Q: What is the target, and where is its site?

A: It is phosphate acetyltransferase from Helicobacter pylori, possibly just one domain of it. The site spans helices and adjoining loops, and the binder is a nanobody. All structures and outcomes here are computed, with binding inferred from modelled complexes rather than measured.

Q: The target sequence is: MGLEKKAKKQIKKVVLPESEDERILKAAHRLNAMGAVGLILLGDKEAINSKNLNLNLENVEIIDPSTSHYREEFANSLYELRKSKGLSEQEAEQLVLDKTYFATMLVHSGYAHAMVSGVNHS

The starting nanobody, numbered sequentially along its chain, is: QVKLEESGGGLVQAGGSLRLSCAASGSTSSIFDMGWFRQAPGKEREFVADIMFPGGITYYADSVKGRFTIYRDNYKNTVYLQMNSLKPEDTAVYYCNAILFGSGREYWGQGTQVTVSS

Structure prediction before any mutation:
């Protein structure tokens, strides 16, 4: 379908949902400088920029789940995937605002290839 | 193609514990989530718990929250369901389920019996 075609165009993007962590922002800077992958940070762009970390994030896409144009699509997709498990439409709408859920839906929908989250470092 | 194999079912007294395992084989790199449903005699199959592979997000049916824990083995495509404080109403066949990225295609295991005696 249309999402599969978009996913194939967006191969090798990695989502970093924990943009409030300065260590994650510094890792994004290093990964961006290496040029090996495309990066998506989840968070408020003004909040990230206000940290004044003097980082080069020019090729890094910054998406705020609360205002993203993906929000409705991801809520609908999450609901359809999880309604047989008891998830309501209202719950799906709230869950996609969470950065980890939003990142998961970016990967599921093919807009990103992988994510690095707090679960990986426990 | 993905194949799911459950194990760990059995007979246990109320208040006891069991751990179920579901091992995935085949084309497993495409798995979005894995989880568990259960079906008691004469009842419809109901959701129990699952874990989304991106992010490690877990989700539980209300009837098992606080008693059951789902988790994934870092080195295997295996998911575990730790079931504590078991009740007779937990008696059912437990089925492993996996959903794939993109297509949403589902795969099911053959089921493992859990029997909780009073």
């Amino acid at each position: 379908m249309g999402l599969e075609k978009k996913a194939k165009k967006q191969i090798k993007k990695v989502v970093l949902p924990e943009s409030e962590d300065e260590r994650i922002l510094k890792a994004a800077h290093r990964l961006n400088a290496m040029g090996a992958v495309g990066l998506i940070l989840l968070g408020d762009k003004e909040a990230i920029n206000s940290k004044n970390l003097n980082l080069n994030l020019e090729n890094v896409e910054i998406i705020d789940p609360s205002t993203s144009h993906y929000r409705e699509e991801f809520a609908n997709s999450l609901y359809e995937l999880r309604k047989s498990k008891g998830l309501s439409e209202q719950e799906a709408e709230q869950l996609v605002l969470d950065k980890t859920y939003f990142a998961t839906m970016l990967v599921h929908s093919g807009y990103a290839h992988a994510m690095v989250s707090g679960v990986n470092h426990s | 193609q993905v194949k799911l194999e459950e194990s760990g079912g059995g007979l246990v007294q109320a208040g006891g514990s069991l751990r179920l395992s579901c091992a995935a084989s085949g084309s497993t790199s495409s798995i979005f989530d894995m989880g568990w449903f259960r079906q008691a005699p004469g009842k419809e199959r109901e959701f129990v718990a699952d874990i989304m592979f991106p992010g490690g997000i877990t989700y539980y049916a209300d009837s098992v929250k606080g008693r059951f824990t789902i988790y994934r083995d870092n080195y295997k495509n295996t998911v575990y369901l730790q079931m504590n404080s078991l009740k007779p109403e937990d008696t059912a066949v437990y089925y492993c389920n996996a959903i794939l990225f993109g297509s949403g295609r589902e795969y099911w295991g053959q089921g493992t019996q859990v029997t909780v005696s009073s």

What comes of changing the binder's S to R at position 30, I to K at position 57 and I to T at position 99?

A: The variant ranks far higher and becomes the reference, the design to beat. The start has no reliable docking arrangement, but now K57 in CDR2 rests against target L95, and T99 in CDR3 hydrogen-bonds to target K85. R30 in CDR1 has no consistent partner. A hydroxyl plausibly suits lysine better than isoleucine does, though the three substitutions share the credit.

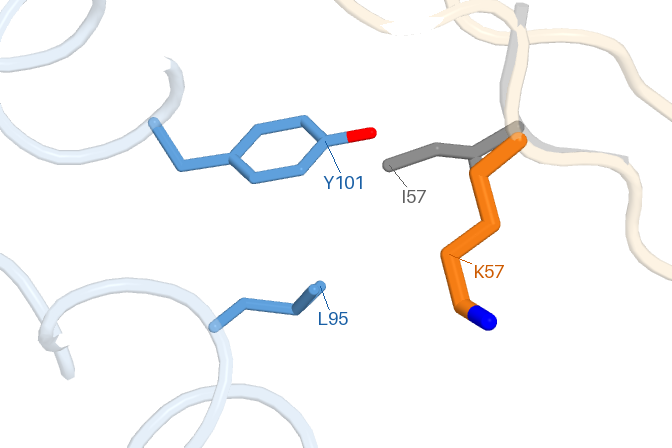
I to K at position 57 near target L95 and Y101, with the old binder overlaid on the new pose, the old side chain gray, the new orange and target residues blue. Dashes in these pictures mark polar contacts in a single prediction; the description keeps to bonds found in a majority of the models.

Q: What about N to L at position 97 and G to S at position 102, both in CDR3?

A: Together they are predicted to diminish binding. Leucine cannot keep N97's hydrogen bond to target K85, and S102 only grazes target H108, to which the glycine backbone was hydrogen-bonded. Losing these polar links probably outweighs a new contact between binder F101 and target V107.

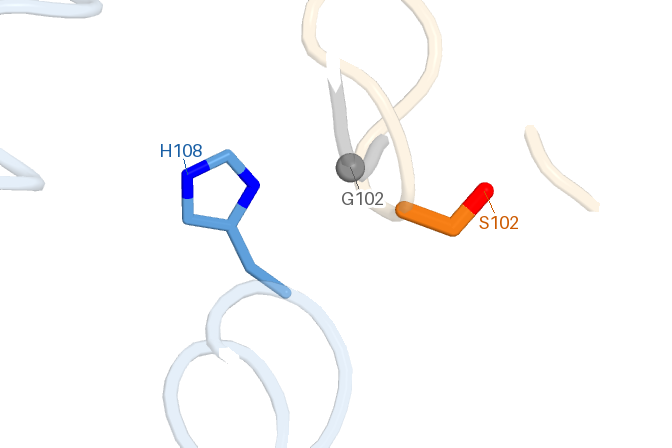
G to S at position 102, beside target H108.

Q: And D to M at position 33, D to T at position 50 and F to Y at position 101?

A: This ranks far lower, with no dependable pose. In the reference, D33 in CDR1 forms salt bridges with target R82 and K85, and D50 in CDR2 with R82. Removing both negative charges likely matters more than adding a hydroxyl to F101, which lies against target T104 and H108.

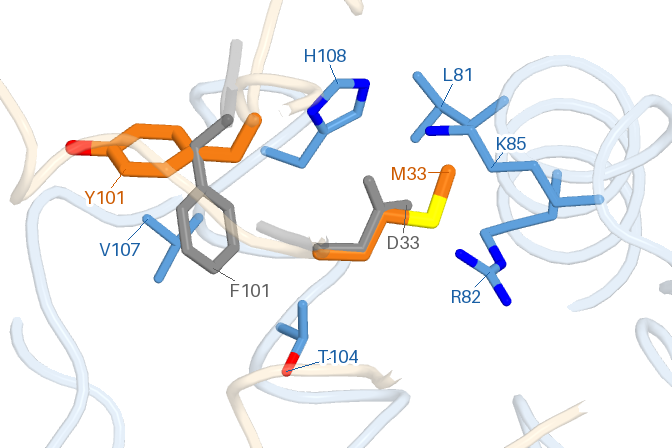
F to Y at position 101 and D to M at position 33, overlaid on the reference pose near target R82, K85, T104 and H108.

Q: How do F to L at position 32 and L to R at position 100 fare?

A: They are predicted to boost binding, and both enter the reference. F32 contacts target L78, L81, R82 and T104, whereas L32 keeps only L81. Meanwhile binder D33, P54 and F101 gain packing against target R82, Y101 and V107, respectively, so the smaller residue may let its neighbors settle. Binder position 100 has no stable contact either way, leaving its role unexplained.

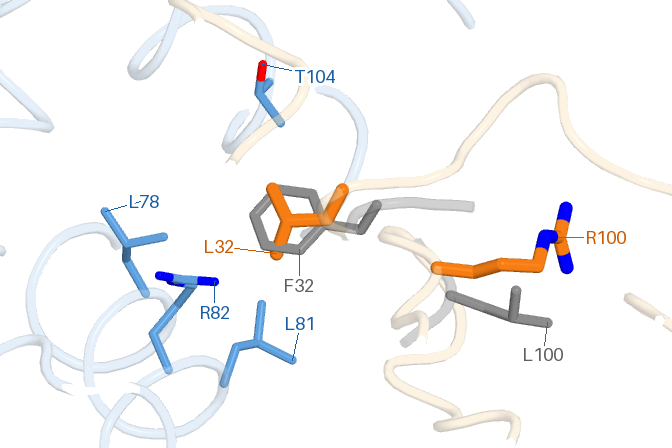
F to L at position 32 and L to R at position 100, with target L78, L81, R82 and T104.

Q: Take G to D at position 55, G to L at position 102 and E to A at position 106.

A: Predicted binding diminishes sharply. D55 gains a hydrogen bond to target Y101, but binder P54 loses its hold on that residue. L102 trades the backbone bond to target H108 for packing on V107, and alanine removes E106's salt bridge with target K85. The new contacts apparently cannot repay those losses.

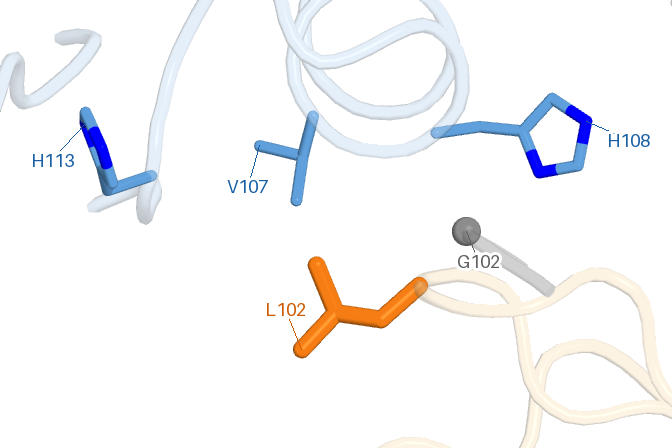
G to L at position 102, near target V107, H108 and H113.

Q: What happens with G to R at position 102 and G to L at position 104?

A: The variant ranks far lower and has no convincing placement. Both CDR3 glycines sit near target H108, with G102 bonded to it and G104 just brushing it. Two bulky side chains may crowd the loop or restrict its shape.

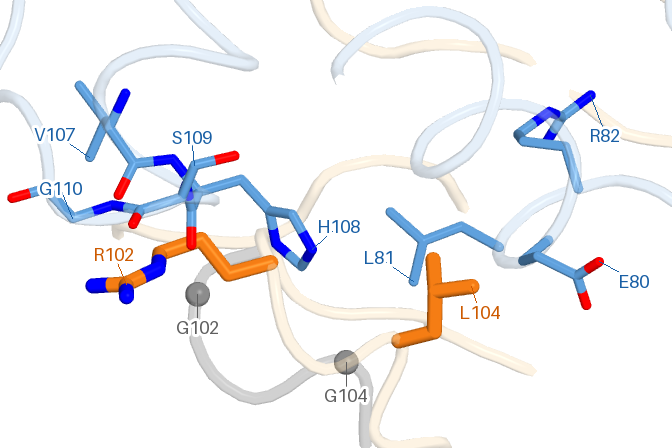
G to L at position 104 and G to R at position 102, overlaid on the reference pose near target L81, V107 and H108.

Q: Within CDR1, what of R to L at position 30, L to F at position 32 and D to Q at position 33?

A: A large fall in rank follows, and the pose becomes uncertain. In this reference R30 hydrogen-bonds to the backbone of target H113, which a leucine side chain cannot do. Glutamine lacks the charge for D33's salt bridges. F32 is compatible with the earlier pose, so it seems the least likely cause.

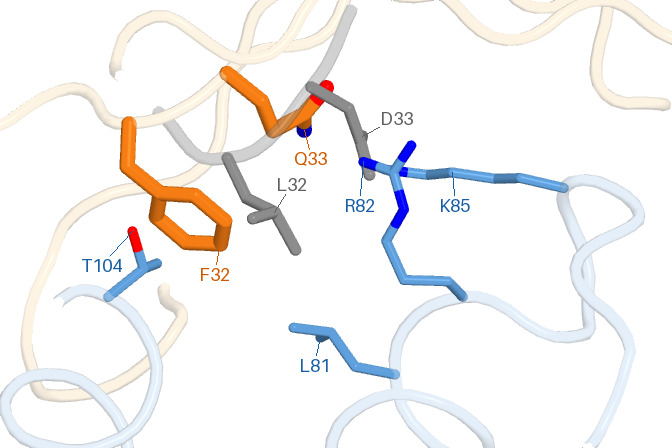
L to F at position 32 and D to Q at position 33, with target L81, R82 and K85.

Q: And D to W at position 50, Y to E at position 59 and F to Y at position 101?

A: These are predicted to diminish binding greatly. W50 lies against target R82 without the salt bridge. E59 gives up the tyrosine's broad contact with target R82, G86, L87 and E91, and may be repelled by E91. Binder Y101 keeps the phenylalanine's partners, which points toward the two CDR2 substitutions.

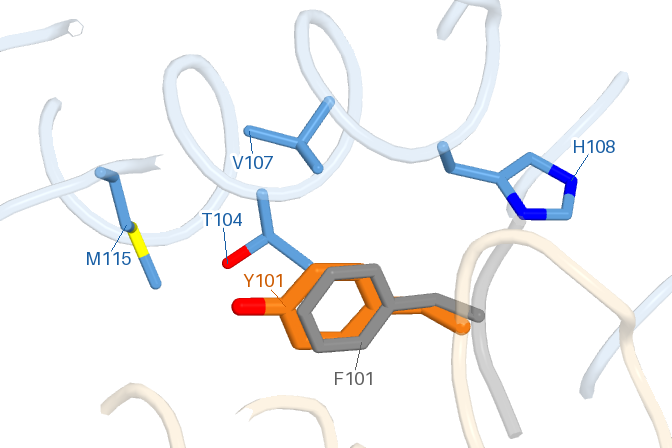
F to Y at position 101, against target T104, V107 and H108.

Q: Suppose the substitutions are D to E at position 33, Y to L at position 59 and T to A at position 99.

A: That ranks far lower, without a trustworthy pose. Glutamate keeps the charge, but its extra length may misalign it with target R82 and K85. Leucine lacks Y59's broad ring, and alanine lacks the hydroxyl T99 offers target K85.

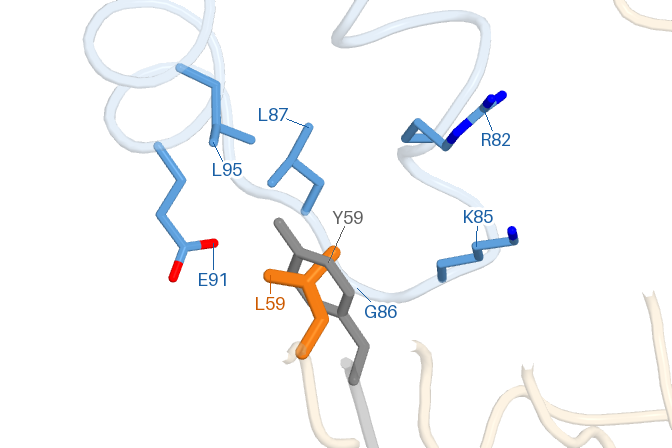
Y to L at position 59, near target R82, G86, L87 and E91.

Q: What about L to Q at position 32, D to E at position 33 and F to L at position 101?

A: The rank drops steeply, and no clear arrangement emerges. Glutamine brings a polar group to where L32 meets the hydrophobic target L81, while leucine shrinks the contact surface F101 offers target T104, V107 and H108. Any of the three could be responsible.

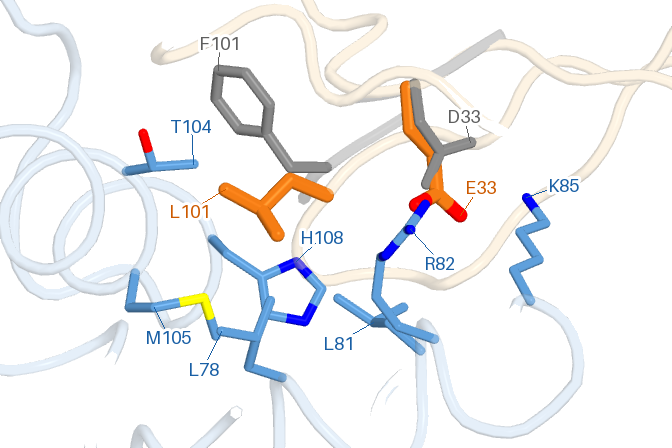
D to E at position 33 and F to L at position 101, overlaid on the reference pose near target R82, K85, T104 and H108.

Q: And D to E at position 33, Y to S at position 59 and T to V at position 99?

A: This too ranks far lower and docks unreliably. Serine is too small to cover Y59's patch, and valine mimics threonine's shape without its hydrogen bond to target K85. E33 recurs in three variants that lose the pose, suggesting that charge alone is insufficient there.

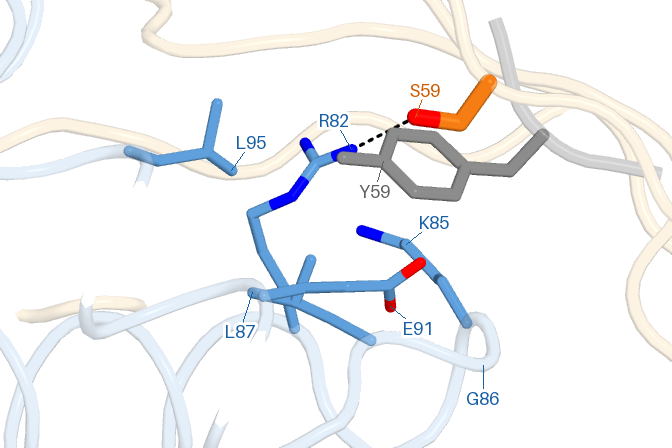
Y to S at position 59, near target R82, G86, L87 and E91.

Q: How about D to Y at position 33 and F to K at position 101?

A: Predicted binding is greatly diminished, with no settled pose. Tyrosine removes the charge facing target R82 and K85, and lysine puts a charge where F101 packs against target T104, V107 and H108. Both plausibly contribute.

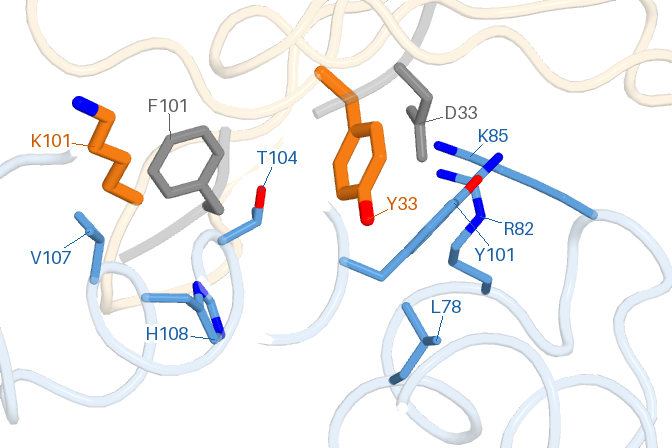
D to Y at position 33 and F to K at position 101, with target R82, K85, V107 and H108.

Q: What follows from K to L at position 57, F to L at position 101 and S to T at position 103?

A: The variant ranks higher and becomes the reference. L57 keeps target L95 and adds target Y101, a natural setting for a hydrophobic side chain. L101 retains target T104 and H108 but releases V107, while T103 comes just within reach of H108. Binder E106 loses its salt bridge to target K85, so that link appears dispensable. Better packing at position 57 is a plausible but unproven explanation.

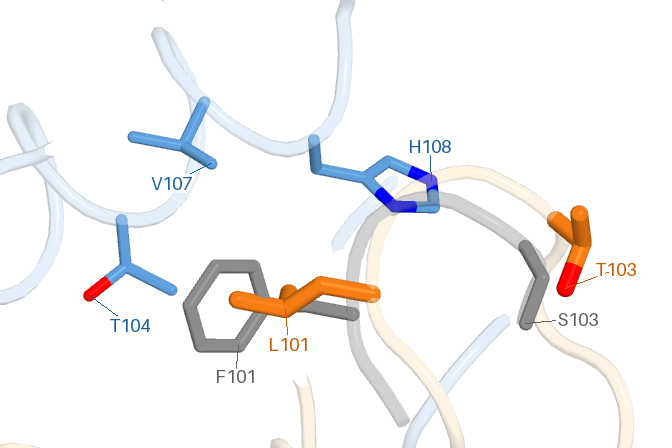
F to L at position 101 and S to T at position 103, with target T104, V107 and H108.

Q: And L to F at position 57 with G to R at position 102?

A: The pair ranks lower. R102 keeps the backbone bond to target H108 and adds hydrogen bonds to the backbones of target V107 and A112. However, F57 loses target L95 and scarcely meets Y101, while binder Y59 loses target L87 and E91. The CDR2 losses seem to outweigh the CDR3 gains.

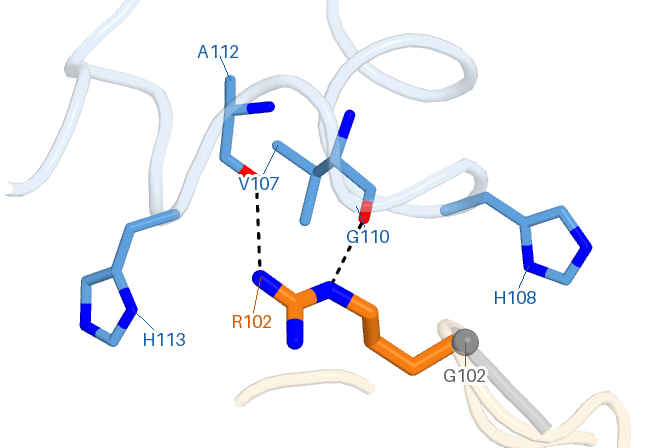
G to R at position 102, near target V107, H108, G110 and A112.

Q: What of D to Y at position 33, M to F at position 52 and P to L at position 54?

A: They are predicted to diminish binding. A pose survives, with Y33 hydrogen-bonded to target L81's backbone and binder D50 bridging to target K85. F52 adds target T104, and L54 reaches target V107 and M115. Yet D33's salt bridges and P54's backbone bond to target Y101 disappear, so added bulk seems a poor exchange.

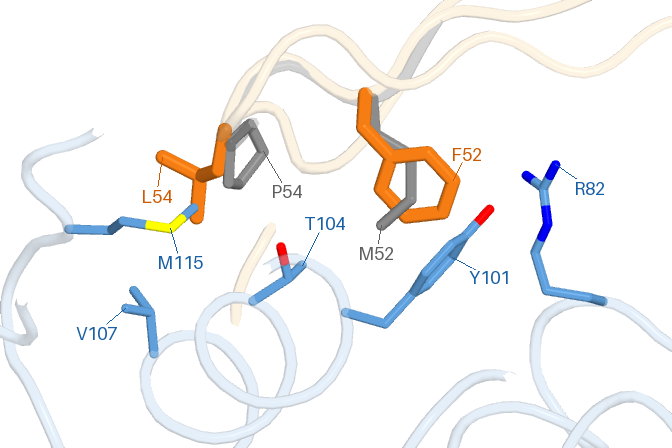
P to L at position 54 and M to F at position 52, with the old binder overlaid on the new pose near target R82, Y101, T104 and M115.

Q: And G to Y at position 55, T to M at position 99 and L to Y at position 101?

A: The rank is essentially unchanged, so the reference stays. Y55 hydrogen-bonds to target D98 and T100, and binder Y101 regains target V107. M99 exchanges the bond to target K85 for packing on L81, a contact binder L32 loses. Gains and losses appear to cancel.

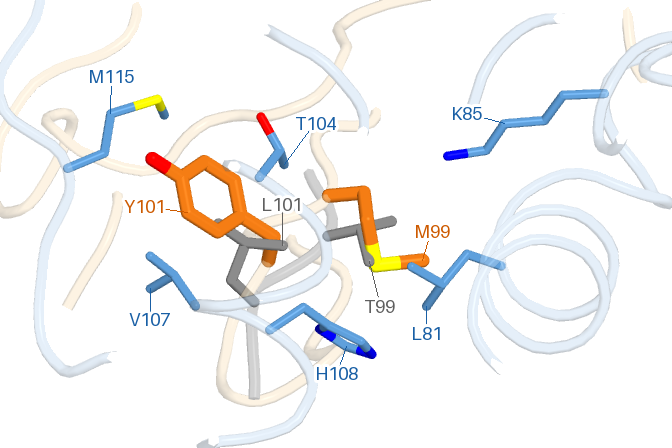
L to Y at position 101 and T to M at position 99, with target L81, K85, V107 and H108.

Q: Which design is best overall?

A: The thirteenth variant ranks far above the start and has a confidently predicted interface. It carries R30, L32, L57, T99, R100, L101 and T103, and its sequence is: QVKLEESGGGLVQAGGSLRLSCAASGSTSRILDMGWFRQAPGKEREFVADIMFPGGLTYYADSVKGRFTIYRDNYKNTVYLQMNSLKPEDTAVYYCNATRLGTGREYWGQGTQVTVSS

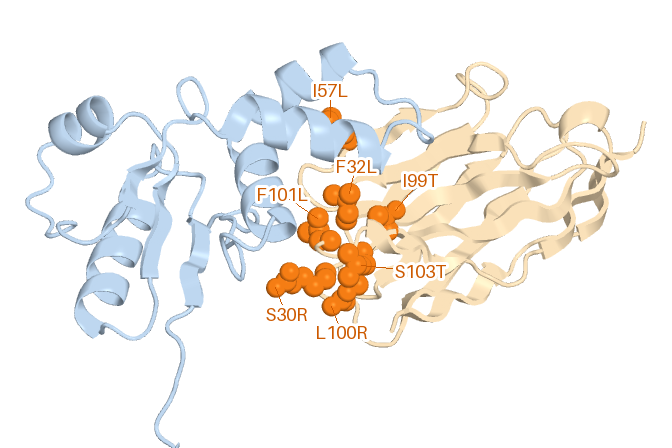
The final complex, with the target pale blue, the binder pale orange and side chains that differ from the start as orange spheres.

Q: What does this target want from a binder?

A: The predictions favor aspartates at binder positions 33 and 50 facing target R82 and K85. Polar N97 and T99 also hydrogen-bond to K85, while framework F37 and F47 pack against it.

Around this charged center, they favor leucines at binder positions 32, 57 and 101, meeting target L81, L95 and H108, respectively, although position 101 also accommodates aromatic rings. Binder Y59 covers target R82, L87 and E91, M52 and P54 engage target Y101, and R30 bonds to target H113's backbone. Glycine at binder position 102 supplies a backbone bond to target H108.

They disfavor neutralizing or lengthening D33, replacing D50 or Y59, and enlarging the CDR3 glycines, though each lesson rests on combined substitutions. Extra contacts are not expected to help reliably when they displace existing ones.